Scientist: The target is protoporphyrinogen oxidase from Bacteroidia, with this sequence: MKTIIVYATKHGTTEQIAKLIAEKAAHNTDMVNLKKEKKVDLHPYDQIIIGGSIHAGTIQKSLRKFIEGSMPQLLQKRIALFLSCMYDQKAQEQFDTVFPEILRTHAQSKQLTGGEFRFDKMNFLERAIVKKVAGIGQSISNINHDAIERLLEEMNLKTAKLNE

The starting design is a 75-residue minibinder: MRRRSAAEILDLFIEIAARMLESKDPERAEEVLRLYYEEYKRYAVDEELRDLMELIYDAVMLKFDEREEEEEEEQ

The two are predicted to dock like this:
């Protein structure tokens, strides 16, 4: 069984969730960031984990294009969907907006994982802006580890395969 | 006709975001901020500018979420 995590992020919160999933998975799990690689070959994989985050009420353009362009292939695979969203207000509503209904209905796992606001990963300009606008001066973590565990269970990634 | 630079677009969006944080109606403020984000994104062909605007939006939403949690604890 081969699994890949497909996500799009520049500032790390969805990537941190993808890393946690890959680290906890009982099987070797590949990762691809669509902000860095525009094309991914899905044919070798039995399972696709798709991670998104919300920015101004919409998903990253590269992730949306990936989903729309790959929908026939995705519907032939085992699918997990997660939304990396730091704030709880309307999280489920935003999940339903981000992922098309046909994909949500097909998916074996659908999780709201929370995330991290990584002030320590920002460059000088980004820190200055965030402090000026919102007075934020430190990293904030709100990861839902139970959601990650449920994803791993539903995707059969918690147990190492035996020779049987 | 005056063309807006990336710096001017960013400055305008920062000012709008700061004003929305002063709002007493977070749902309406979020709607207004989203409308300005979509408007300014049309001028922001630079991916770095778009990423900065997304960061600002997330910071505002985190502050609104903090306020909602504080209000629930008072009930």
């Amino acid at each position: 069984m081969k699994t890949i995590i497909v996500y799009a992020t520049k500032h790390g919160t969805t990537e941190q969730i993808a890393k946690l999933i890959a680290e906890k998975a009982a099987h070797n799990t590949d990762m691809v960031n669509l902000k860095k690689e525009k094309k991914v070959d899905l044919h070798p994989y039995d399972q696709i984990i798709i991670g998104g985050s919300i920015h101004a009420g919409t998903i990253q353009k590269s992730l949306r294009k990936f989903i729309e362009g790959s929908m026939p292939q995705l519907l032939q695979k085992r699918i997990a969907l997660f939304l990396s969203c730091m704030y709880d207000q309307k999280a489920q509503e935003q999940f339903d907006t981000v992922f098309p209904e046909i994909l949500r209905t097909h998916a074996q796992s659908k999780q709201l994982t929370g995330g991290e606001f990584r002030f320590d990963k920002m460059n000088f300009l980004e820190r200055a802006i965030v402090k000026k606008v919102a007075g934020i001066g430190q990293s904030i973590s709100n990861i839902n580890h139970d959601a990650i565990e449920r994803l791993l269970e539903e995707m059969n990634l918690k147990t190492a395969k035996l020779n049987e | 006709m005056r063309r807006r630079s990336a710096a001017e677009i960013l400055d305008l969006f920062i000012e709008i975001a700061a004003r929305m944080l002063e709002s007493k109606d977070p749902e309406r403020a979020e709607e207004v901020l989203r409308l300005y984000y979509e408007e300014y994104k049309r001028y922001a062909v630079d991916e770095e500018l778009r990423d900065l605007m997304e960061l600002i939006y997330d910071a505002v939403m985190l502050k609104f979420d903090e306020r909602e949690e504080e209000e629930e604890e008072e009930q």

What is the site like?

Colleague: The target offers a helical stretch bearing Ile129, Val130 and Val133, strand residues including Phe117 and Ile140, and loops carrying Lys10, His55 and Met86 through Gln89. The starting binder has no reliable placement against it. Nothing here is measured: the structures and all effects on binding are computed predictions.

Scientist: What happens on changing the binder's glutamate 54 to histidine and methionine 61 to lysine?

Colleague: That mutant scores below the starting design, which remains the incumbent. Both positions are in helix 3, but neither design docks convincingly, so contacts cannot explain the drop.

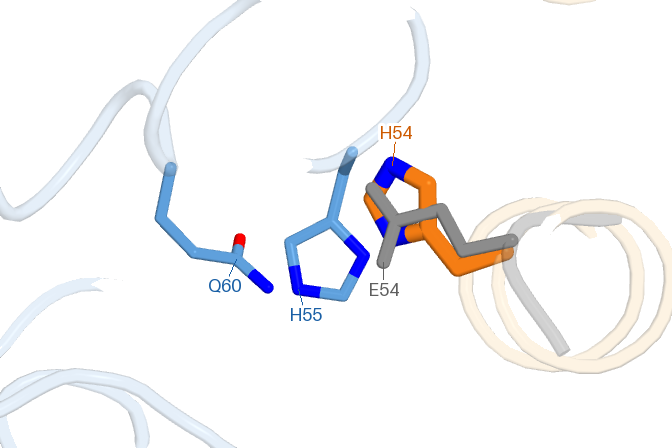
Glutamate 54 to histidine near target His55 and Gln60, with the old side chain gray, the new one orange and target residues blue. In every panel, a dashed line is a polar contact in that particular model; the text follows the consensus of the predictions, so the two can differ.

Scientist: How about leucine 21 to phenylalanine with glutamate 68 to proline?

Colleague: It scores about level with the incumbent and is not kept. Phe21 in helix 1 rests against target Ala134, while Pro68 in helix 3 finds no lasting partner.

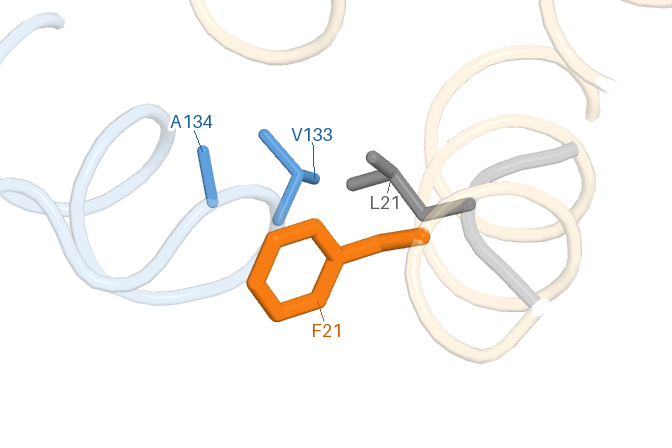
Leucine 21 to phenylalanine, with target Val133 and Ala134.

Scientist: Take glutamate 27 to glutamine, glutamate 54 to glutamine, leucine 55 to glutamate and aspartate 58 to asparagine.

Colleague: This is expected to be a weaker binder, so the starting design stays. Position 27 is in helix 2 and the others are in helix 3. With the placement uncertain before and after, no single mutation can be blamed.

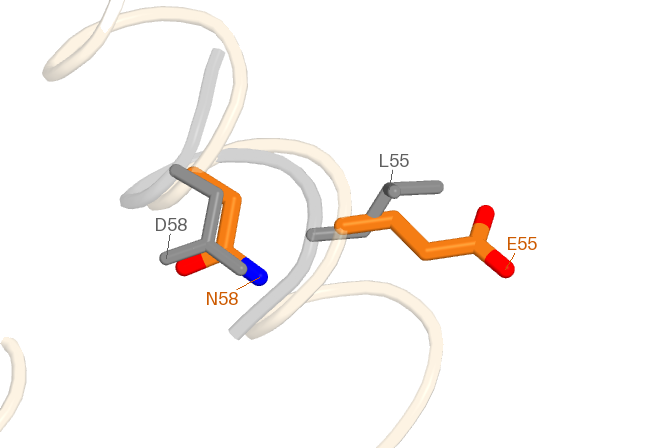
Leucine 55 to glutamate and aspartate 58 to asparagine, with the old binder overlaid on the new pose and no target residue near enough to draw.

Scientist: And glutamate 27 to aspartate with leucine 62 to phenylalanine?

Colleague: The prediction is essentially unchanged, and neither is carried forward. Asp27 has no consistent contact. Phe62 in helix 3 lies against target Met86, Phe117 and Ile140, plausible hydrophobic company for a ring, yet the pair brings no gain.

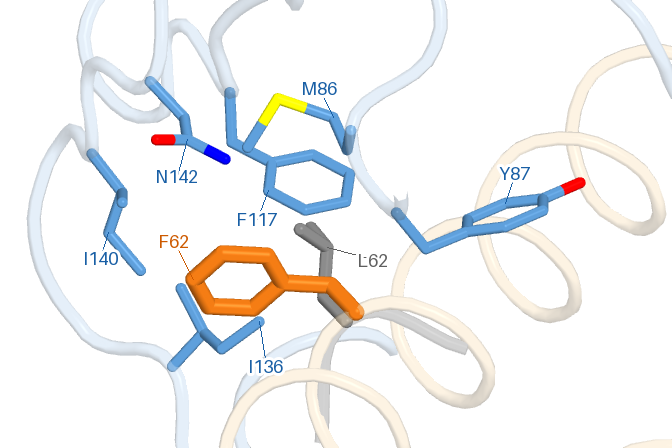
Leucine 62 to phenylalanine among target Met86, Tyr87, Phe117, Ile136 and Ile140.

Scientist: What does glutamate 68 to arginine do alone?

Colleague: It scores above the starting design and becomes the incumbent. Arg68 only grazes target Gln89, which explains little. Removing a negative charge near target Asp88 may help. Proline also removes that charge, but it tends to disrupt helices and comes paired with another mutation.

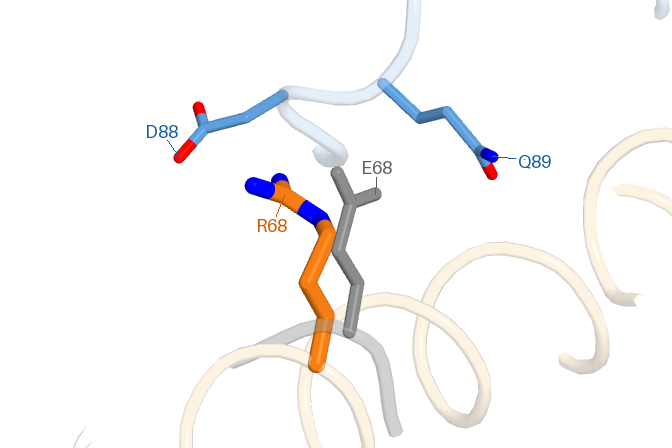
Glutamate 68 to arginine beside target Asp88 and Gln89.

Scientist: In helix 1, what about isoleucine 14 to methionine?

Colleague: The mutant is expected to be a stronger binder, and Met14 is kept. Isoleucine touches target Ile129 and Val133; methionine retains both and also reaches Lys132. Its longer, flexible chain probably fits along that target helix better. Elsewhere, binder Arg68 now settles against target Gln89.

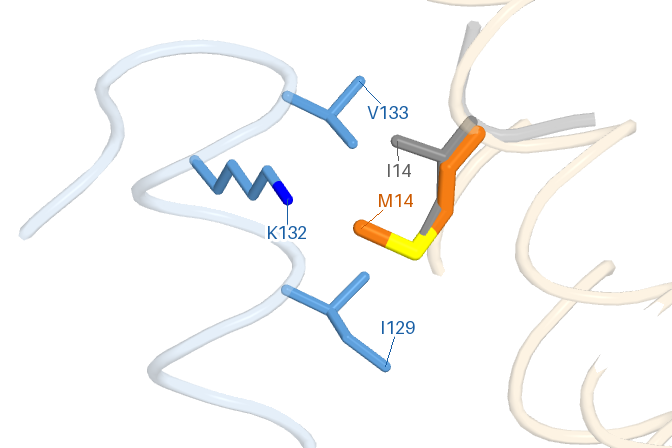
Isoleucine 14 to methionine, with target Ile129, Lys132 and Val133.

Scientist: Suppose we change aspartate 58 to tyrosine.

Colleague: That scores far below the incumbent, so Asp58 stays. The aspartate hydrogen-bonds to target His55, Tyr87 and the backbone of Ala56, and also leans on Tyr87. Tyrosine lies against His55 and Phe117 without those bonds. Binder Ala59 gains contact with target Val130, but binder Leu10 leaves target Ile129, and Glu54 loses its salt bridge to target Lys10. A bulky ring seems a poor substitute for a compact acceptor among these polar groups.

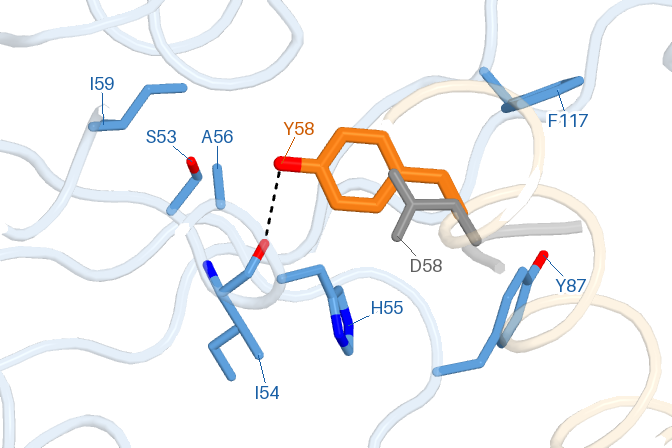
Aspartate 58 to tyrosine among target His55, Ala56, Tyr87 and Phe117.

Scientist: What comes of glutamate 54 to proline?

Colleague: A much weaker binder is expected, and the mutation is dropped. Glu54 touches target Lys10 and His55 and pairs with the lysine's charge; proline keeps only the His55 contact. Binder Asp51 also loses its salt bridge to Lys10, and Asp58 its hydrogen bond and packing with target Tyr87. Proline may distort helix 3, spreading the damage one turn in each direction.

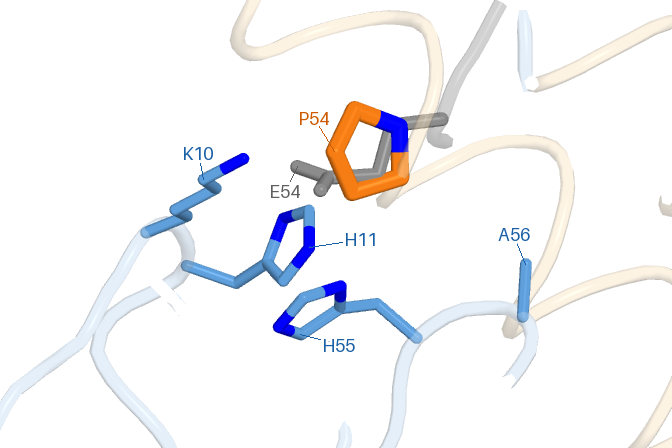
Glutamate 54 to proline, with target Lys10, His11, His55 and Ala56.

Scientist: And arginine 68 to methionine?

Colleague: It scores about the same, so Arg68 remains. Either side chain rests on target Gln89, suggesting that in this design a long side chain serves without a positive charge.

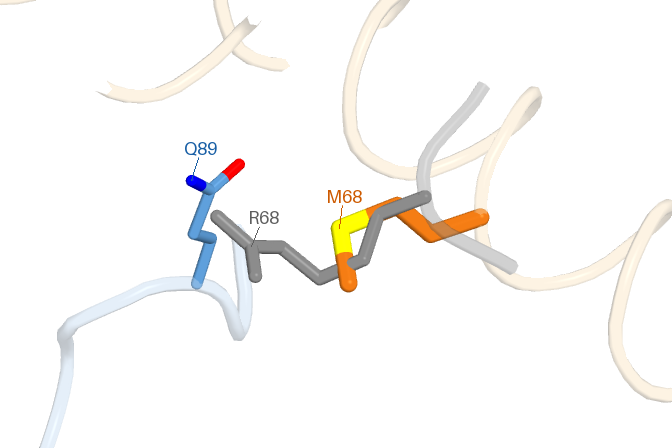
Arginine 68 to methionine beside target Gln89.

Scientist: Consider aspartate 51 to glutamine, glutamate 54 to glutamine, methionine 61 to histidine and arginine 68 to asparagine.

Colleague: Together they score far below the incumbent and are discarded. Beforehand, Asp51 and Glu54 both form salt bridges with target Lys10, while Met61 and Arg68 touch target Tyr87 and Gln89 respectively. Afterwards the binder cannot be placed reliably. Neutralizing the acids facing Lys10 is a plausible cause, though this mutant does not isolate it.

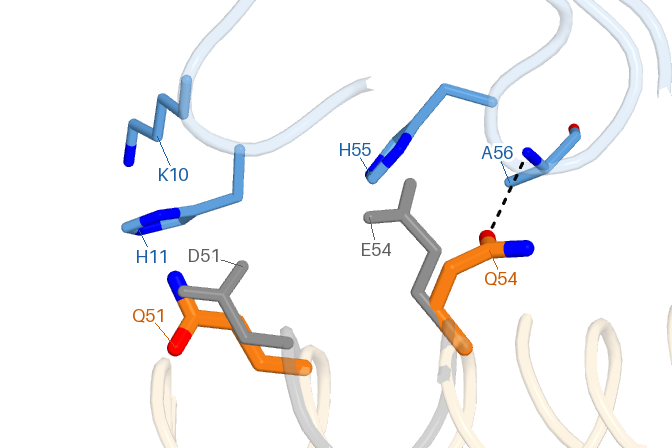
Glutamate 54 to glutamine and aspartate 51 to glutamine near target Lys10, His11, His55 and Ala56.

Scientist: In helix 2, how does arginine 34 to methionine fare?

Colleague: It roughly ties with the incumbent and is not adopted. Arginine hydrogen-bonds to the backbone of target Ala56, whereas methionine simply sits against that residue. The bond may be dispensable, or the new packing may offset its loss.

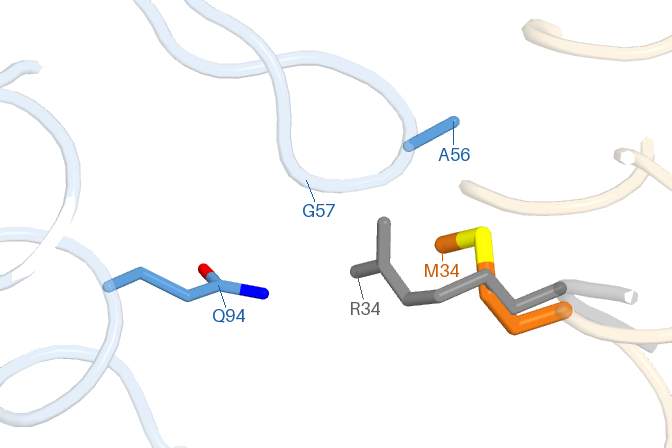
Arginine 34 to methionine, with target Ala56, Gly57 and Gln94.

Scientist: What about leucine 52 to lysine, glutamate 54 to methionine, tyrosine 57 to glycine and valine 60 to alanine?

Colleague: This mutant is expected to be a far weaker binder, and the incumbent stands. Leu52 originally meets target Ile129, Glu54 engages Lys10 and His55, Tyr57 covers Ala56, and Val60 brushes Val133. The mutant has no dependable docking geometry. A charge beside a hydrophobic patch, a missing salt bridge and a helix-loosening glycine could each contribute.

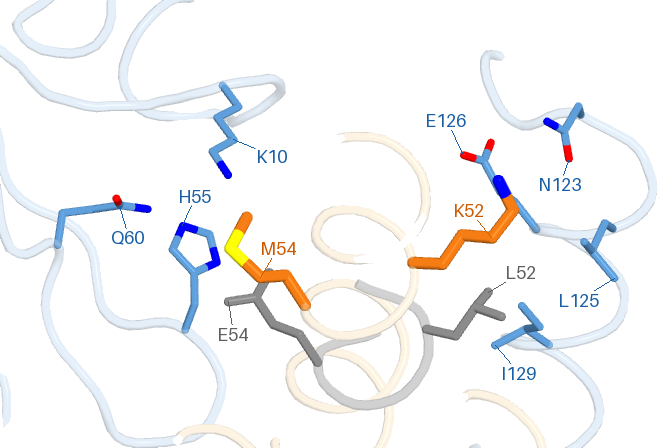
Glutamate 54 to methionine and leucine 52 to lysine, with target residues including Lys10, His55, Glu126 and Ile129.

Scientist: And leucine 52 to methionine by itself?

Colleague: It scores below the incumbent, so leucine stays. Leu52 contacts target Ile129, and methionine adds Leu125 and Glu126, so the contacts do not explain the loss. Touching more of the target need not improve a design.

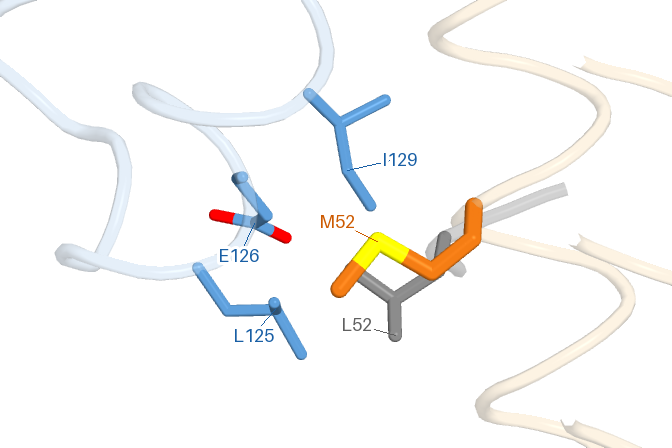
Leucine 52 to methionine beside target Leu125, Glu126 and Ile129.

Scientist: What follows from glutamate 30 to methionine with glutamate 48 to arginine?

Colleague: The pair scores above the incumbent, and both are kept. In helix 2, position 30 trades packing and a salt bridge with target Lys90 for packing on Gln89. In helix 3, Glu48 has no regular partner, but Arg48 forms a salt bridge with target Glu126. Binder Lys41 also gains a hydrogen bond to target Thr58, and Arg68 a salt bridge to target Asp88, while Leu21 loses its packing on target Val133. Better charge matching may be responsible, but neither mutation can take the credit alone.

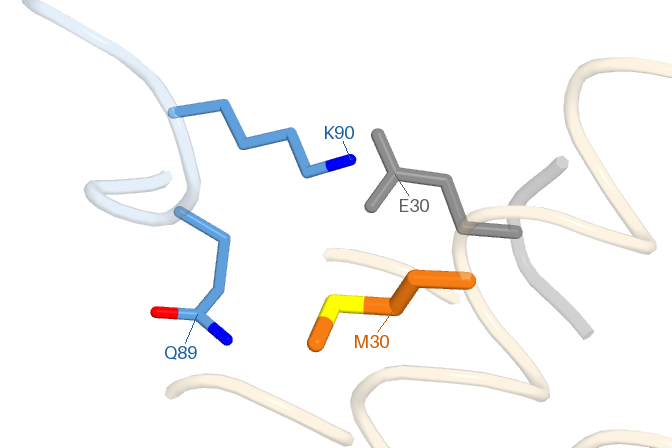
Glutamate 30 to methionine, with target Gln89 and Lys90.

Scientist: Take alanine 17 to serine, leucine 21 to alanine, aspartate 65 to histidine and glutamate 69 to lysine.

Colleague: A stronger binder is expected, and this mutant becomes the incumbent. In helix 3, Asp65 and Glu69 both put negative charge near target Asp88. His65 keeps the packing on Tyr87 and Asp88 and the bond to Asp88's backbone, loses the bond to Gln89's backbone, and adds one to Asp88's side chain. Lys69 hydrogen-bonds to target Asn142.

In helix 1, position 17 skims target Val133 before and after, while position 21 gives up Ala134 for a light touch on Val133. Binder Ile56, Leu62 and Glu66 gain packing on target Val133, Ile136 and Ile140 respectively, and binder Lys63 leaves Ile136. Relief of repulsion is a likely explanation, although the mutations are not separated.

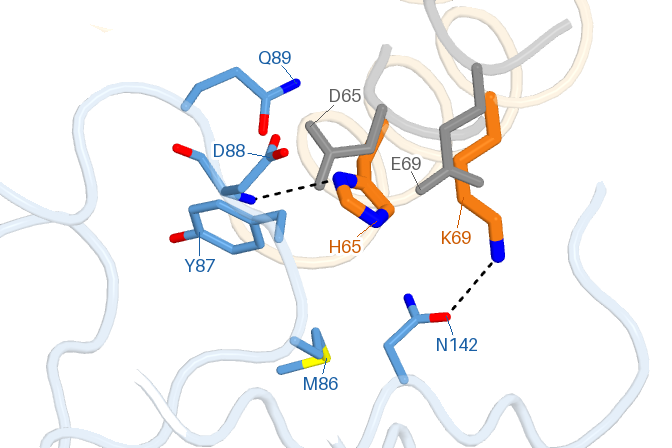
Aspartate 65 to histidine and glutamate 69 to lysine near target Tyr87, Asp88, Gln89 and Asn142.

Scientist: How about glutamate 8 to glutamine?

Colleague: Predicted binding hardly moves, so Glu8 stays. Neither residue at this helix 1 position holds a contact with the target.

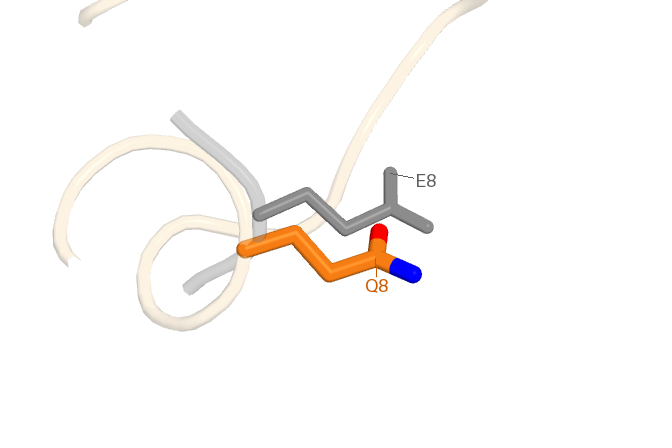
Glutamate 8 to glutamine, with no target residue close enough to show.

Scientist: Which design comes out best overall?

Colleague: The one carrying Met14, Ser17, Ala21, Met30, Arg48, His65, Arg68 and Lys69. It scores far above the start, with a confidently predicted interface. Its sequence is: MRRRSAAEILDLFMEISARMAESKDPERAMEVLRLYYEEYKRYAVDERLRDLMELIYDAVMLKFHERRKEEEEEQ

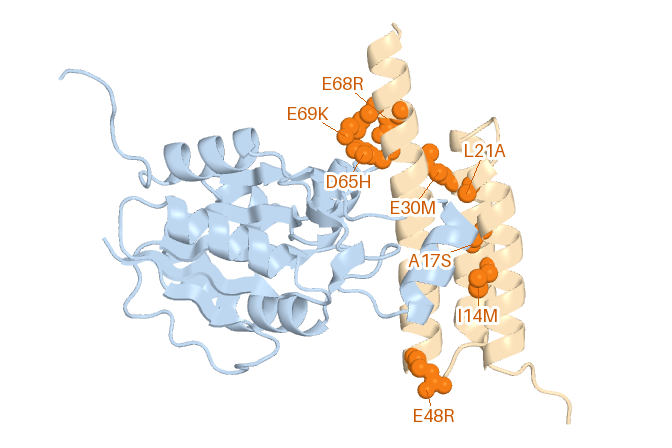
The final complex, with the target pale blue, the binder pale orange and side chains that differ from the start as orange spheres.

Scientist: So what does this target want from a binder?

Colleague: The predictions favor an interface carried mainly by helix 3. It presents acids at 51 and 54 to target Lys10, and a compact hydrogen-bonding aspartate at 58 to target His55 and Tyr87. The binder's nonpolar Leu52, Leu55, Ile56, Ala59 and Leu62 cover the target surface around Phe117, Ile129, Val130, Val133 and Ile140, helped by Met14 from helix 1. Binder Tyr57 and Met61 rest on target Ala56 and Tyr87.

Near target Asp88, the predictions favor neutral or positive side chains at 65, 68 and 69, and they place an arginine at 48 opposite target Glu126, though only 68 is changed alone. They argue against acids near Asp88, a bulky ring at 58, proline at 54, methionine at 52, and sets of mutations that strip away Lys10's acidic partners.